Side-chain recognition between a nanobody and a bacterial cupin domain

The target was an (S)-ureidoglycine aminohydrolase cupin domain-containing protein from Pseudomonadota, possibly a single domain of the full protein. Its site consisted of β-strands bearing aromatic, aliphatic and charged side chains, together with a basic loop. The binder was a 121-residue nanobody, numbered here sequentially rather than by an antibody scheme.

Target sequence: MKHDQSRLVRIDPGPLKHPVPGKPRRPISGDAAFRTETAFEGLAGKAEAGVWESTAGSFQANTTGYVEFGHIVEGAARLVDPDGTVHELVPGSSFVMPEGYTGRWEVDQFVKKIYFISRQG

Starting nanobody: EVKLVESGGGLVQPGGSLRLSCAASGRISSIDLTGWYRQTPGKQRDLVAGIFSDGSTYYGDSVKGRFTISRDNTKNTVYLQMNSLKPEDTAVYYCAAISYIGEGVIRTIYWGQGTQVTVSS

This is the structural model for those sequences.
């Protein structure tokens, strides 16, 4: 593990440089395609930050084992709670998915977020 | 904890074919995407092709139609069939196995040691 704590890590939400493709593990509808770029990992892997994008689709949100802070930088999405409460997310929206959150994402076209996660272990 | 062993690289003339193999072992049950990146000197690694755990595939634009990725689940081996090879396909090809936490957040990327592919007359 490097001691890089004295150097600021900037997260640039612009065009991704080395994105890793992904797809929902728990899809609901559509063919959402993810692109993820990790910008930072610390605390022996318990802390991570980066940029995530999704194309149109709906899929479960499941944060078992971690807490996520997210901030929408481009596009739009909804997060829908298990009780049906709808949260509209637009550029500038910030949110926390607590550990064990089991809502769902709904993406009509495209969404891009900056995220930070903290893992239990 | 995931070990990847590549094989099948070599020297081939333009228009020729090669088949790369990537055998995976260890704790492979949580791998979401297995695939191939390539890298030329002085340049970043480019994702070439990938196969998700559900069998769906991804291809980079520069190889679509020429390369085919497939998987033999009984051998935990992923193959990249490379046809109509061009000098610009010359690179070190790395097998990668990617696990996620949640939806599209990268937990770990495991890398093979790489295999050289050279396309030259």
């Amino acid at each position: 593990m490097k001691h890089d704590q004295s150097r600021l890590v900037r997260i640039d939400p612009g065009p991704l440089k080395h994105p890793v493709p992904g797809k929902p593990r728990r899809p609901i509808s559509g063919d959402a395609a993810f692109r993820t770029e990790t910008a930072f990992e610390g605390l022996a892997g318990k802390a991570e930050a980066g940029v995530w994008e999704s194309t149109a689709g709906s899929f479960q949100a499941n944060t078992t084992g971690y807490v996520e802070f997210g901030h929408i930088v481009e596009g739009a999405a909804r997060l829908v709670d298990p009780d049906g409460t709808v949260h509209e997310l637009v550029p500038g929206s910030s949110f926390v998915m607590p550990e064990g959150y089991t809502g769902r994402w709904e993406v009509d076209q495209f969404v891009k977020k900056i995220y930070f996660i903290s893992r239990q272990g | 904890e995931v070990k990847l062993v590549e094989s099948g690289g070599g020297l081939v003339q333009p228009g020729g074919s090669l088949r790369l193999s990537c055998a995976a072992s260890g704790r492979i049950s949580s791998i979401d995407l297995t695939g191939w990146y390539r890298q030329t000197p002085g340049k970043q690694r480019d994702l070439v092709a990938g196969i998700f755990s559900d069998g769906s595939t991804y291809y980079g634009d520069s190889v679509k139609g020429r390369f085919t990725i497939s998987r033999d689940n009984t051998k935990n081996t992923v193959y990249l069939q490379m046809n109509s090879l061009k000098p610009e396909d010359t690179a070190v090809y790395y097998c990668a196995a990617i696990s996620y936490i949640g939806e599209g957040v990268i937990r770990t990327i495991y890398w093979g040691q790489g295999t050289q592919v050279t396309v030259s007359s």

All structures and outcomes described here were predicted by models, and none was checked by experiment.

In the starting complex, the nanobody's Leu33, Leu47, Phe52 and Tyr58 gathered around target Pro21, while its Asp32 and Asp54 formed salt bridges with target Arg25 and Lys23, respectively. CDR3, the third binding loop, lay across the strands. Each trial was made on the running best and compared with it.

The first trial, E103T in CDR3, was predicted to weaken binding. Glu103 had rested against target Pro24, Arg25, Phe34 and Phe59, hydrogen-bonding to the backbone of Arg25 and Arg26 and, through its own backbone, to Trp52. Of these partners threonine kept only Phe59, adding hydrogen bonds to the backbone of target Asn62 as other contacts rearranged. The shorter, neutral side chain probably could not reach the basic loop.

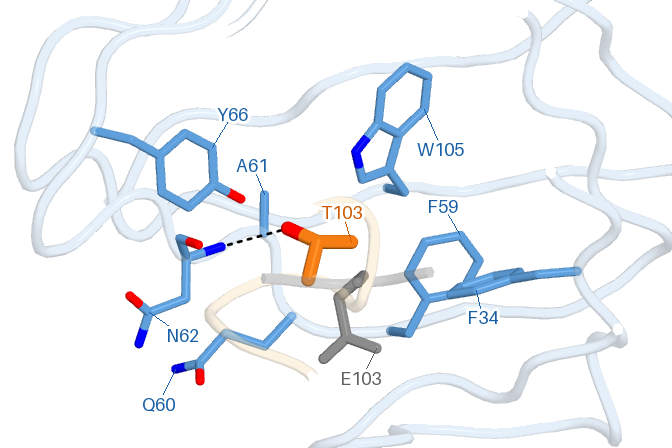
The E103T mutation, with the old side chain in gray, the new one in orange and target residues including Phe34, Phe59 and Asn62 in blue. In every panel, a dashed line is a polar contact in that particular model; the text goes by what most predictions agree on, which may be fewer bonds.

At the neighboring position, G102W was computed to be unfavorable. Gly102 had only grazed target Arg25, Asn62 and Tyr66, whereas tryptophan lay against Asn62 and hydrogen-bonded to its backbone. These added contacts did not explain the result, although the loop may have depended on glycine's conformational freedom.

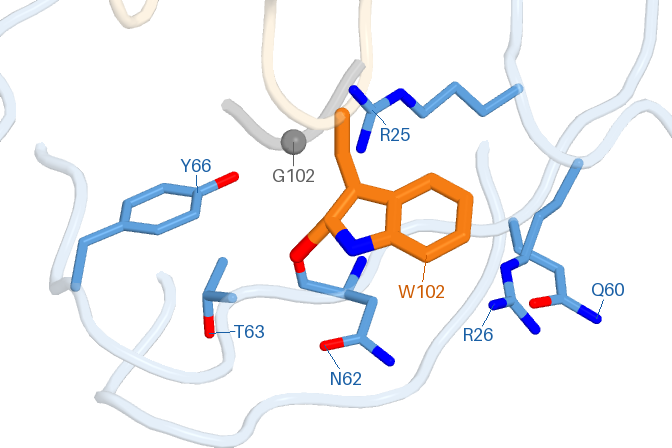
The G102W mutation beside target Arg25, Asn62 and Tyr66.

The mutation E103W was predicted to be strongly deleterious. Tryptophan could not be placed reliably, so its contacts were unknown. Exchanging a flexible carboxylate for a bulky ring presumably sacrificed glutamate's hydrogen bonds to the target loop.

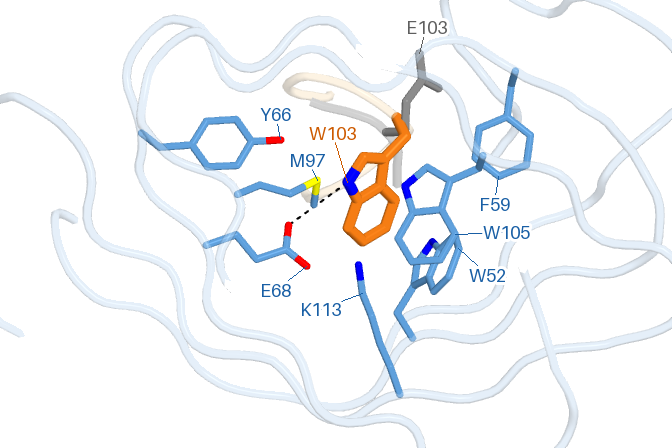
The E103W mutation with target Trp52, Phe59, Tyr66 and Glu68.

Farther along CDR3, V105Y was predicted to strengthen binding. Valine had contacted only target Tyr115. Tyrosine also reached target Trp52, Tyr66, Glu68, Lys113 and Ile117, and hydrogen-bonded to Glu68 and Lys113. A ring tipped with a hydroxyl, which can both donate and accept hydrogen bonds, seemed well matched to this aromatic pocket with charged members. Although the binder's Glu103 lost its packing against target Arg25 and its bond to Arg26, the variant became the running best.

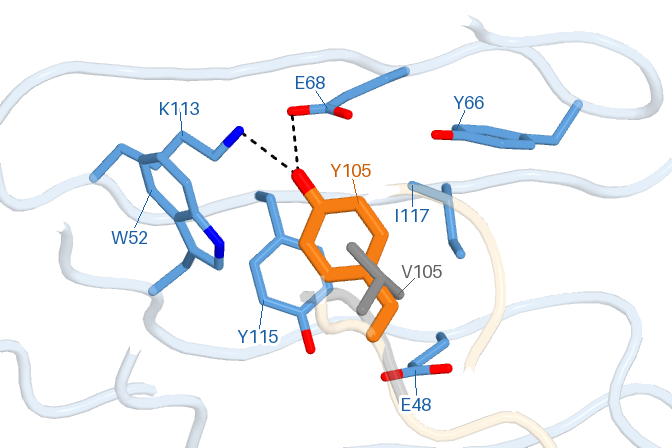
The V105Y mutation among target Trp52, Tyr66, Glu68, Lys113 and Tyr115.

Combining L33I in CDR1 with I101P in CDR3 was computed to be highly unfavorable. Leu33 had touched target Pro21, and Ile101 had lain against target Tyr66 and Arg119. Neither replacement had a dependable modelled position. Proline may have distorted CDR3, but its effect could not be separated from that of L33I.

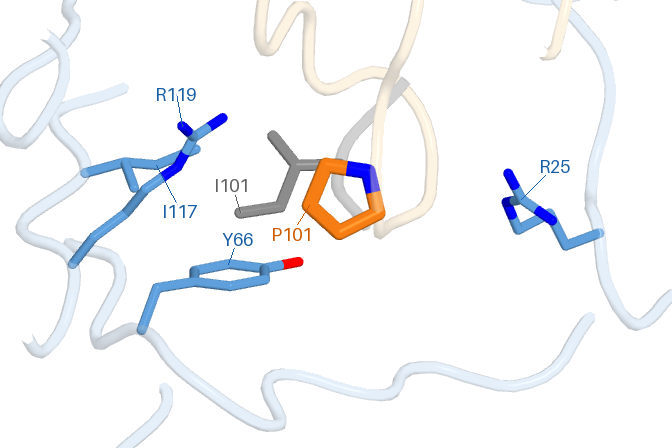
The I101P mutation with target Arg25, Tyr66, Ile117 and Arg119.

The next trial, Y105W, was predicted to weaken binding greatly. Tryptophan met the same pocket residues as tyrosine but made no hydrogen bonds to target Glu68 or Lys113, and the binder's Glu103 lost contact with target Pro24. Aromatic bulk alone thus appeared insufficient, perhaps because it covered charged groups without giving them a polar partner.

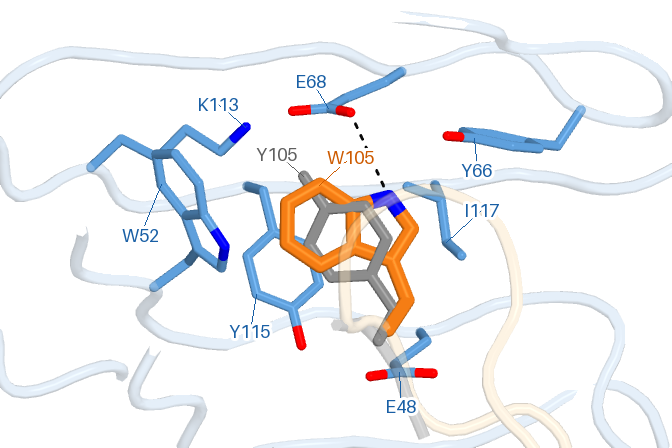
The Y105W mutation among target Trp52, Glu68, Lys113 and Tyr115.

Together, Y58W in CDR2 and I101F in CDR3 were predicted to be beneficial. Trp58 lay against target Pro21 as tyrosine had. Phe101 retained isoleucine's contacts with target Tyr66 and Arg119 and added Glu48 and Ile117, while the binder's Glu103 regained its packing against target Arg25. A broader ring over the proline and fuller coverage of the strands were both plausible causes, and the trial did not distinguish them. Both mutations joined V105Y in the running best.

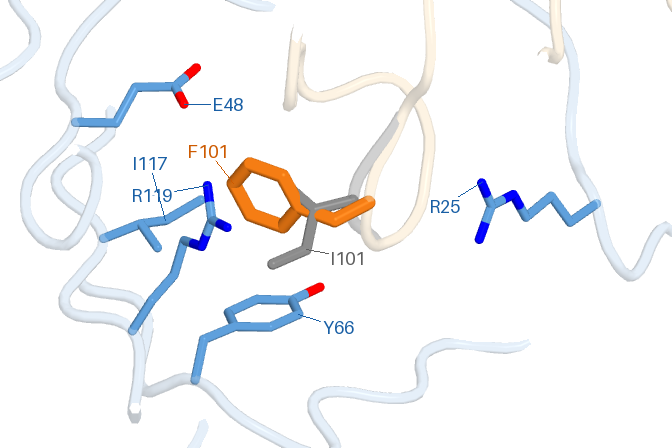
The I101F mutation beside target Glu48, Tyr66, Ile117 and Arg119.

Repeated on this background, E103T was again computed to be unfavorable. Threonine stayed against target Phe34 and Phe59 but lost Pro24, Arg25 and the backbone-mediated bond to Trp52. The changes elsewhere in the nanobody had apparently not made glutamate's reach dispensable.

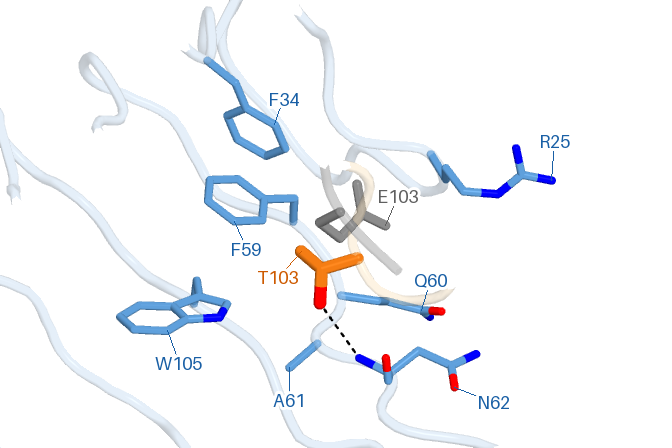
The E103T mutation near target Arg25, Phe34 and Phe59.

The CDR3 mutation I106L was predicted to be severely deleterious. Isoleucine had made a hydrophobic contact with target Val20, whereas leucine merely brushed target Thr38 and Glu48. The binder's Glu103 also lost its packing against target Pro24 and Arg25. Because the two side chains are isomers, shape was the likely cause, with branching at the β-carbon perhaps helping to seat the loop.

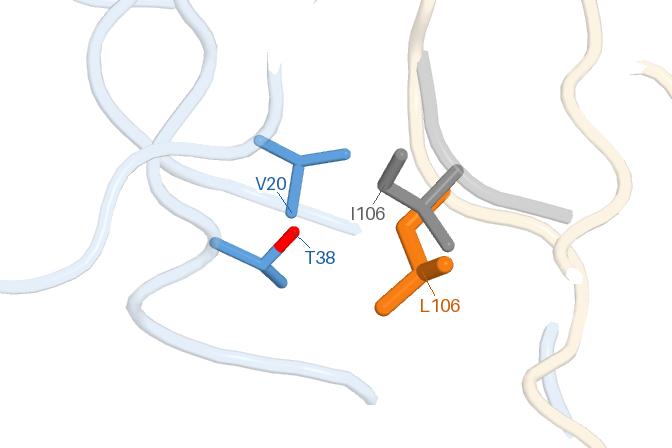
The I106L mutation with target Val20 and Thr38.

The paired CDR3 mutations E103V and G104F were predicted to weaken binding substantially. Valine contacted target Phe34, Trp52, Phe59 and Ala61 but made none of glutamate's hydrogen bonds. Phe104 spread over target Val20, Pro21, Gly22, Phe34 and Thr36, giving up the bond from glycine's backbone to Thr36. The binder's Phe101 and Tyr105 also lost target Glu48 and Trp52, respectively. Added nonpolar contact seemingly could not repay these losses, though neither mutation could be blamed alone.

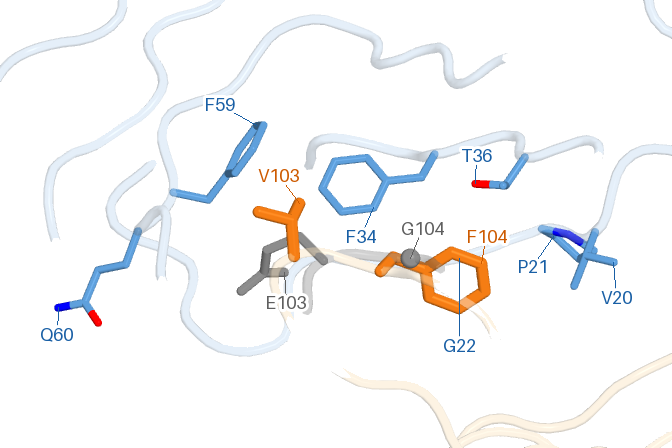
The E103V and G104F mutations with target Val20, Pro21, Phe34, Thr36 and Phe59.

Introducing F101P was computed to be very unfavorable. Phenylalanine's packing against target Glu48, Tyr66, Ile117 and Arg119 gave way to marginal contact with Arg25 and Arg119. The binder's Tyr100 lost its hold on target Pro21 and Gly22, and framework Gln44 lost its hydrogen bond to target His18, despite some new packing elsewhere in CDR3. Proline probably both removed useful surface and redirected the backbone.

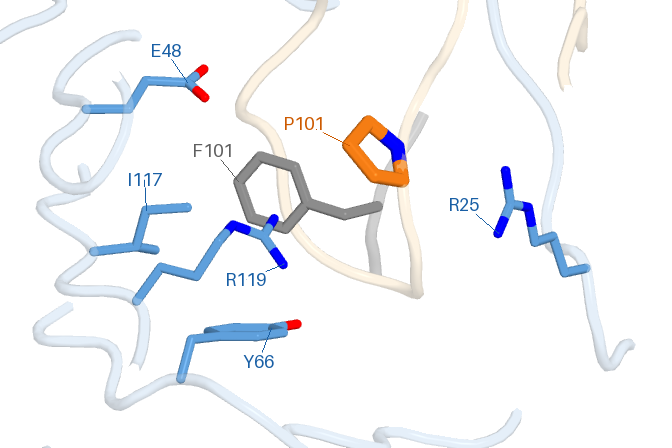
The F101P mutation near target Arg25, Glu48, Tyr66 and Arg119.

In CDR2, W58F was predicted to be deleterious. Either ring lay against target Pro21, and the binder's Ile98 gained contact with target Val20, so the contacts offered no clear explanation. Proline stacks well on electron-rich aromatic faces, which may have favored the larger indole.

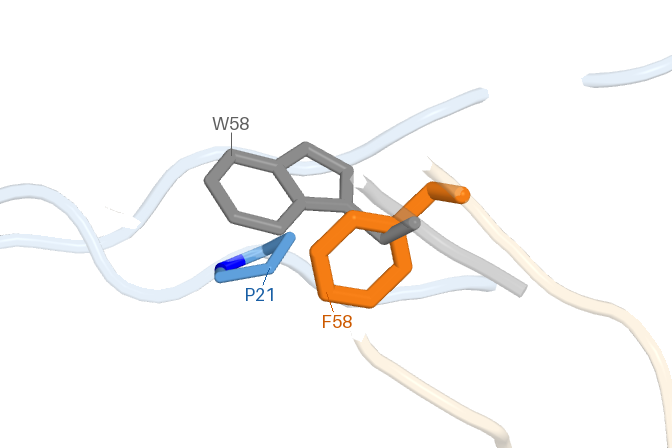
The W58F mutation beside target Pro21.

A trial joining E103G and R107K in CDR3 was predicted to weaken binding sharply. Glycine made backbone hydrogen bonds to target Trp52 and Tyr66 but lacked all of glutamate's side-chain contacts. Arg107 had sat near the like-charged target Arg119, which lysine scarcely touched. The binder's Phe101, Gly104 and Tyr105 lost target Glu48, Thr36 and Trp52, respectively. Any relief of repulsion was apparently outweighed. Earlier trials made the missing glutamate a likely contributor, but R107K was never examined alone.

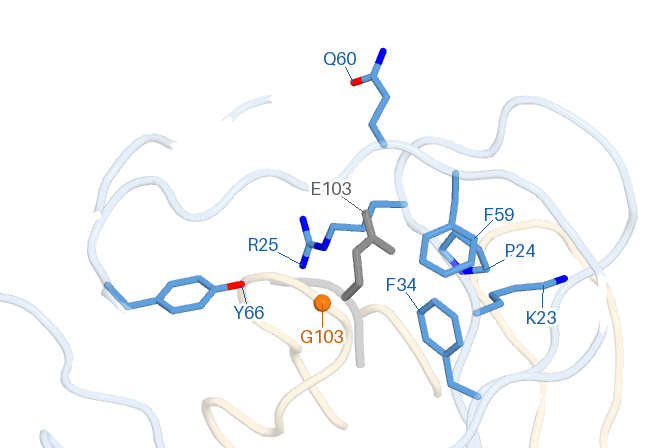
The E103G mutation with target Pro24, Arg25, Phe34, Phe59 and Tyr66.

The reversion Y105V was computed to be strongly unfavorable. Valine touched only target Ile117, leaving the aromatic residues of the pocket and the hydrogen bonds to Glu68 and Lys113 behind, and the binder's Phe101 lost target Glu48. Taken with Y105W, this suggested that the pocket called for both tyrosine's length and its hydroxyl.

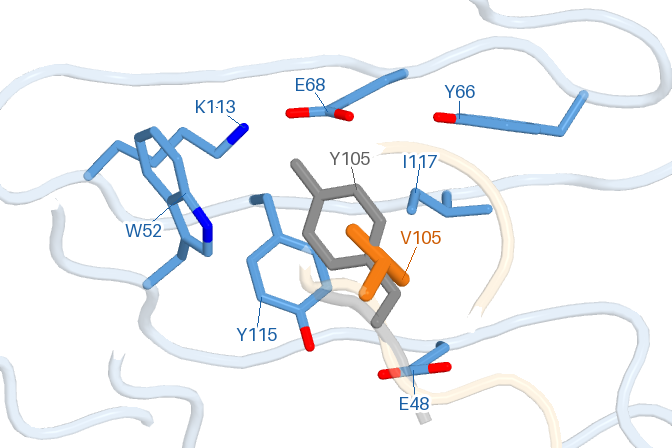
The Y105V mutation among target Trp52, Glu68, Lys113 and Ile117.

The CDR2 mutation F52I was predicted to weaken binding. Phenylalanine had covered target Pro21, Gly22 and Lys23, and isoleucine no longer reached the proline. Target Lys23 also lost its salt bridge to the binder's Asp54 and its hydrogen bond to the binder's Ser56. The flat ring may therefore have helped align its polar neighbors as well as covering the proline.

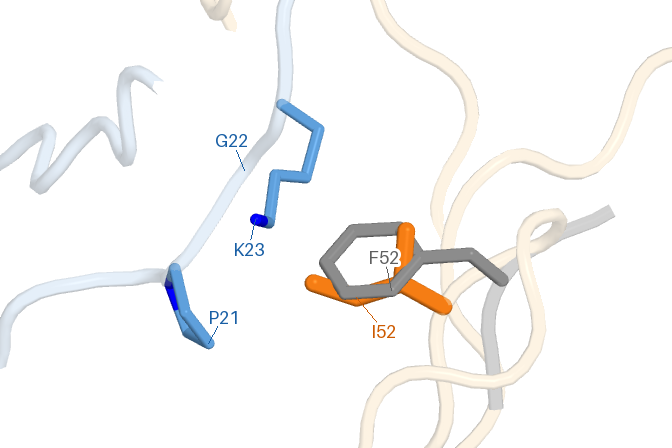
The F52I mutation beside target Pro21, Gly22 and Lys23.

The best design overall carried Y58W, I101F and V105Y, and was computed to be far more favorable than the starting nanobody.

Final nanobody: EVKLVESGGGLVQPGGSLRLSCAASGRISSIDLTGWYRQTPGKQRDLVAGIFSDGSTWYGDSVKGRFTISRDNTKNTVYLQMNSLKPEDTAVYYCAAISYFGEGYIRTIYWGQGTQVTVSS

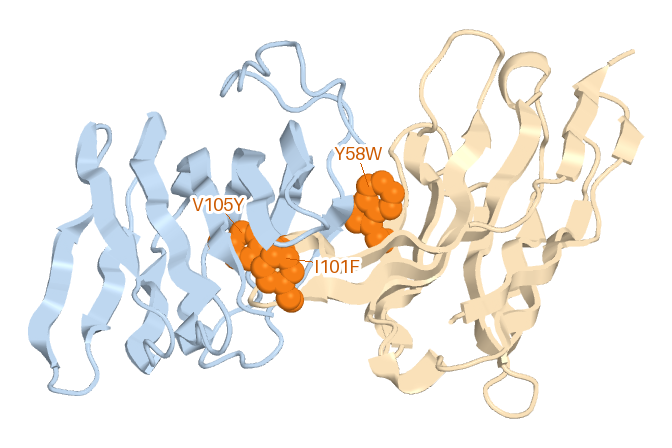
The final complex, with the target in pale blue, the nanobody in pale orange and the side chains changed by Y58W, I101F and V105Y as orange spheres.

Against this target, the predictions favored a CDR3 that combined close packing with well-placed polar groups. They preferred tyrosine at binder position 105, filling the aromatic pocket and bonding to target Glu68 and Lys113, and glutamate at 103, reaching the backbone of target Arg25. Isoleucine suited position 106 against target Val20. Around target Pro21 they favored aromatic faces, with phenylalanine at binder position 52 and tryptophan at 58, the latter introduced together with a phenylalanine at 101 that covered target Tyr66, Ile117 and Arg119.

The predictions disfavored proline at binder position 101, tryptophan in place of Gly102 and, less certainly, bulk in place of Gly104. They also argued against trading hydrogen bonds for nonpolar surface, and against assuming that similar side chains, such as tryptophan for Tyr105 or leucine for Ile106, would serve equally well.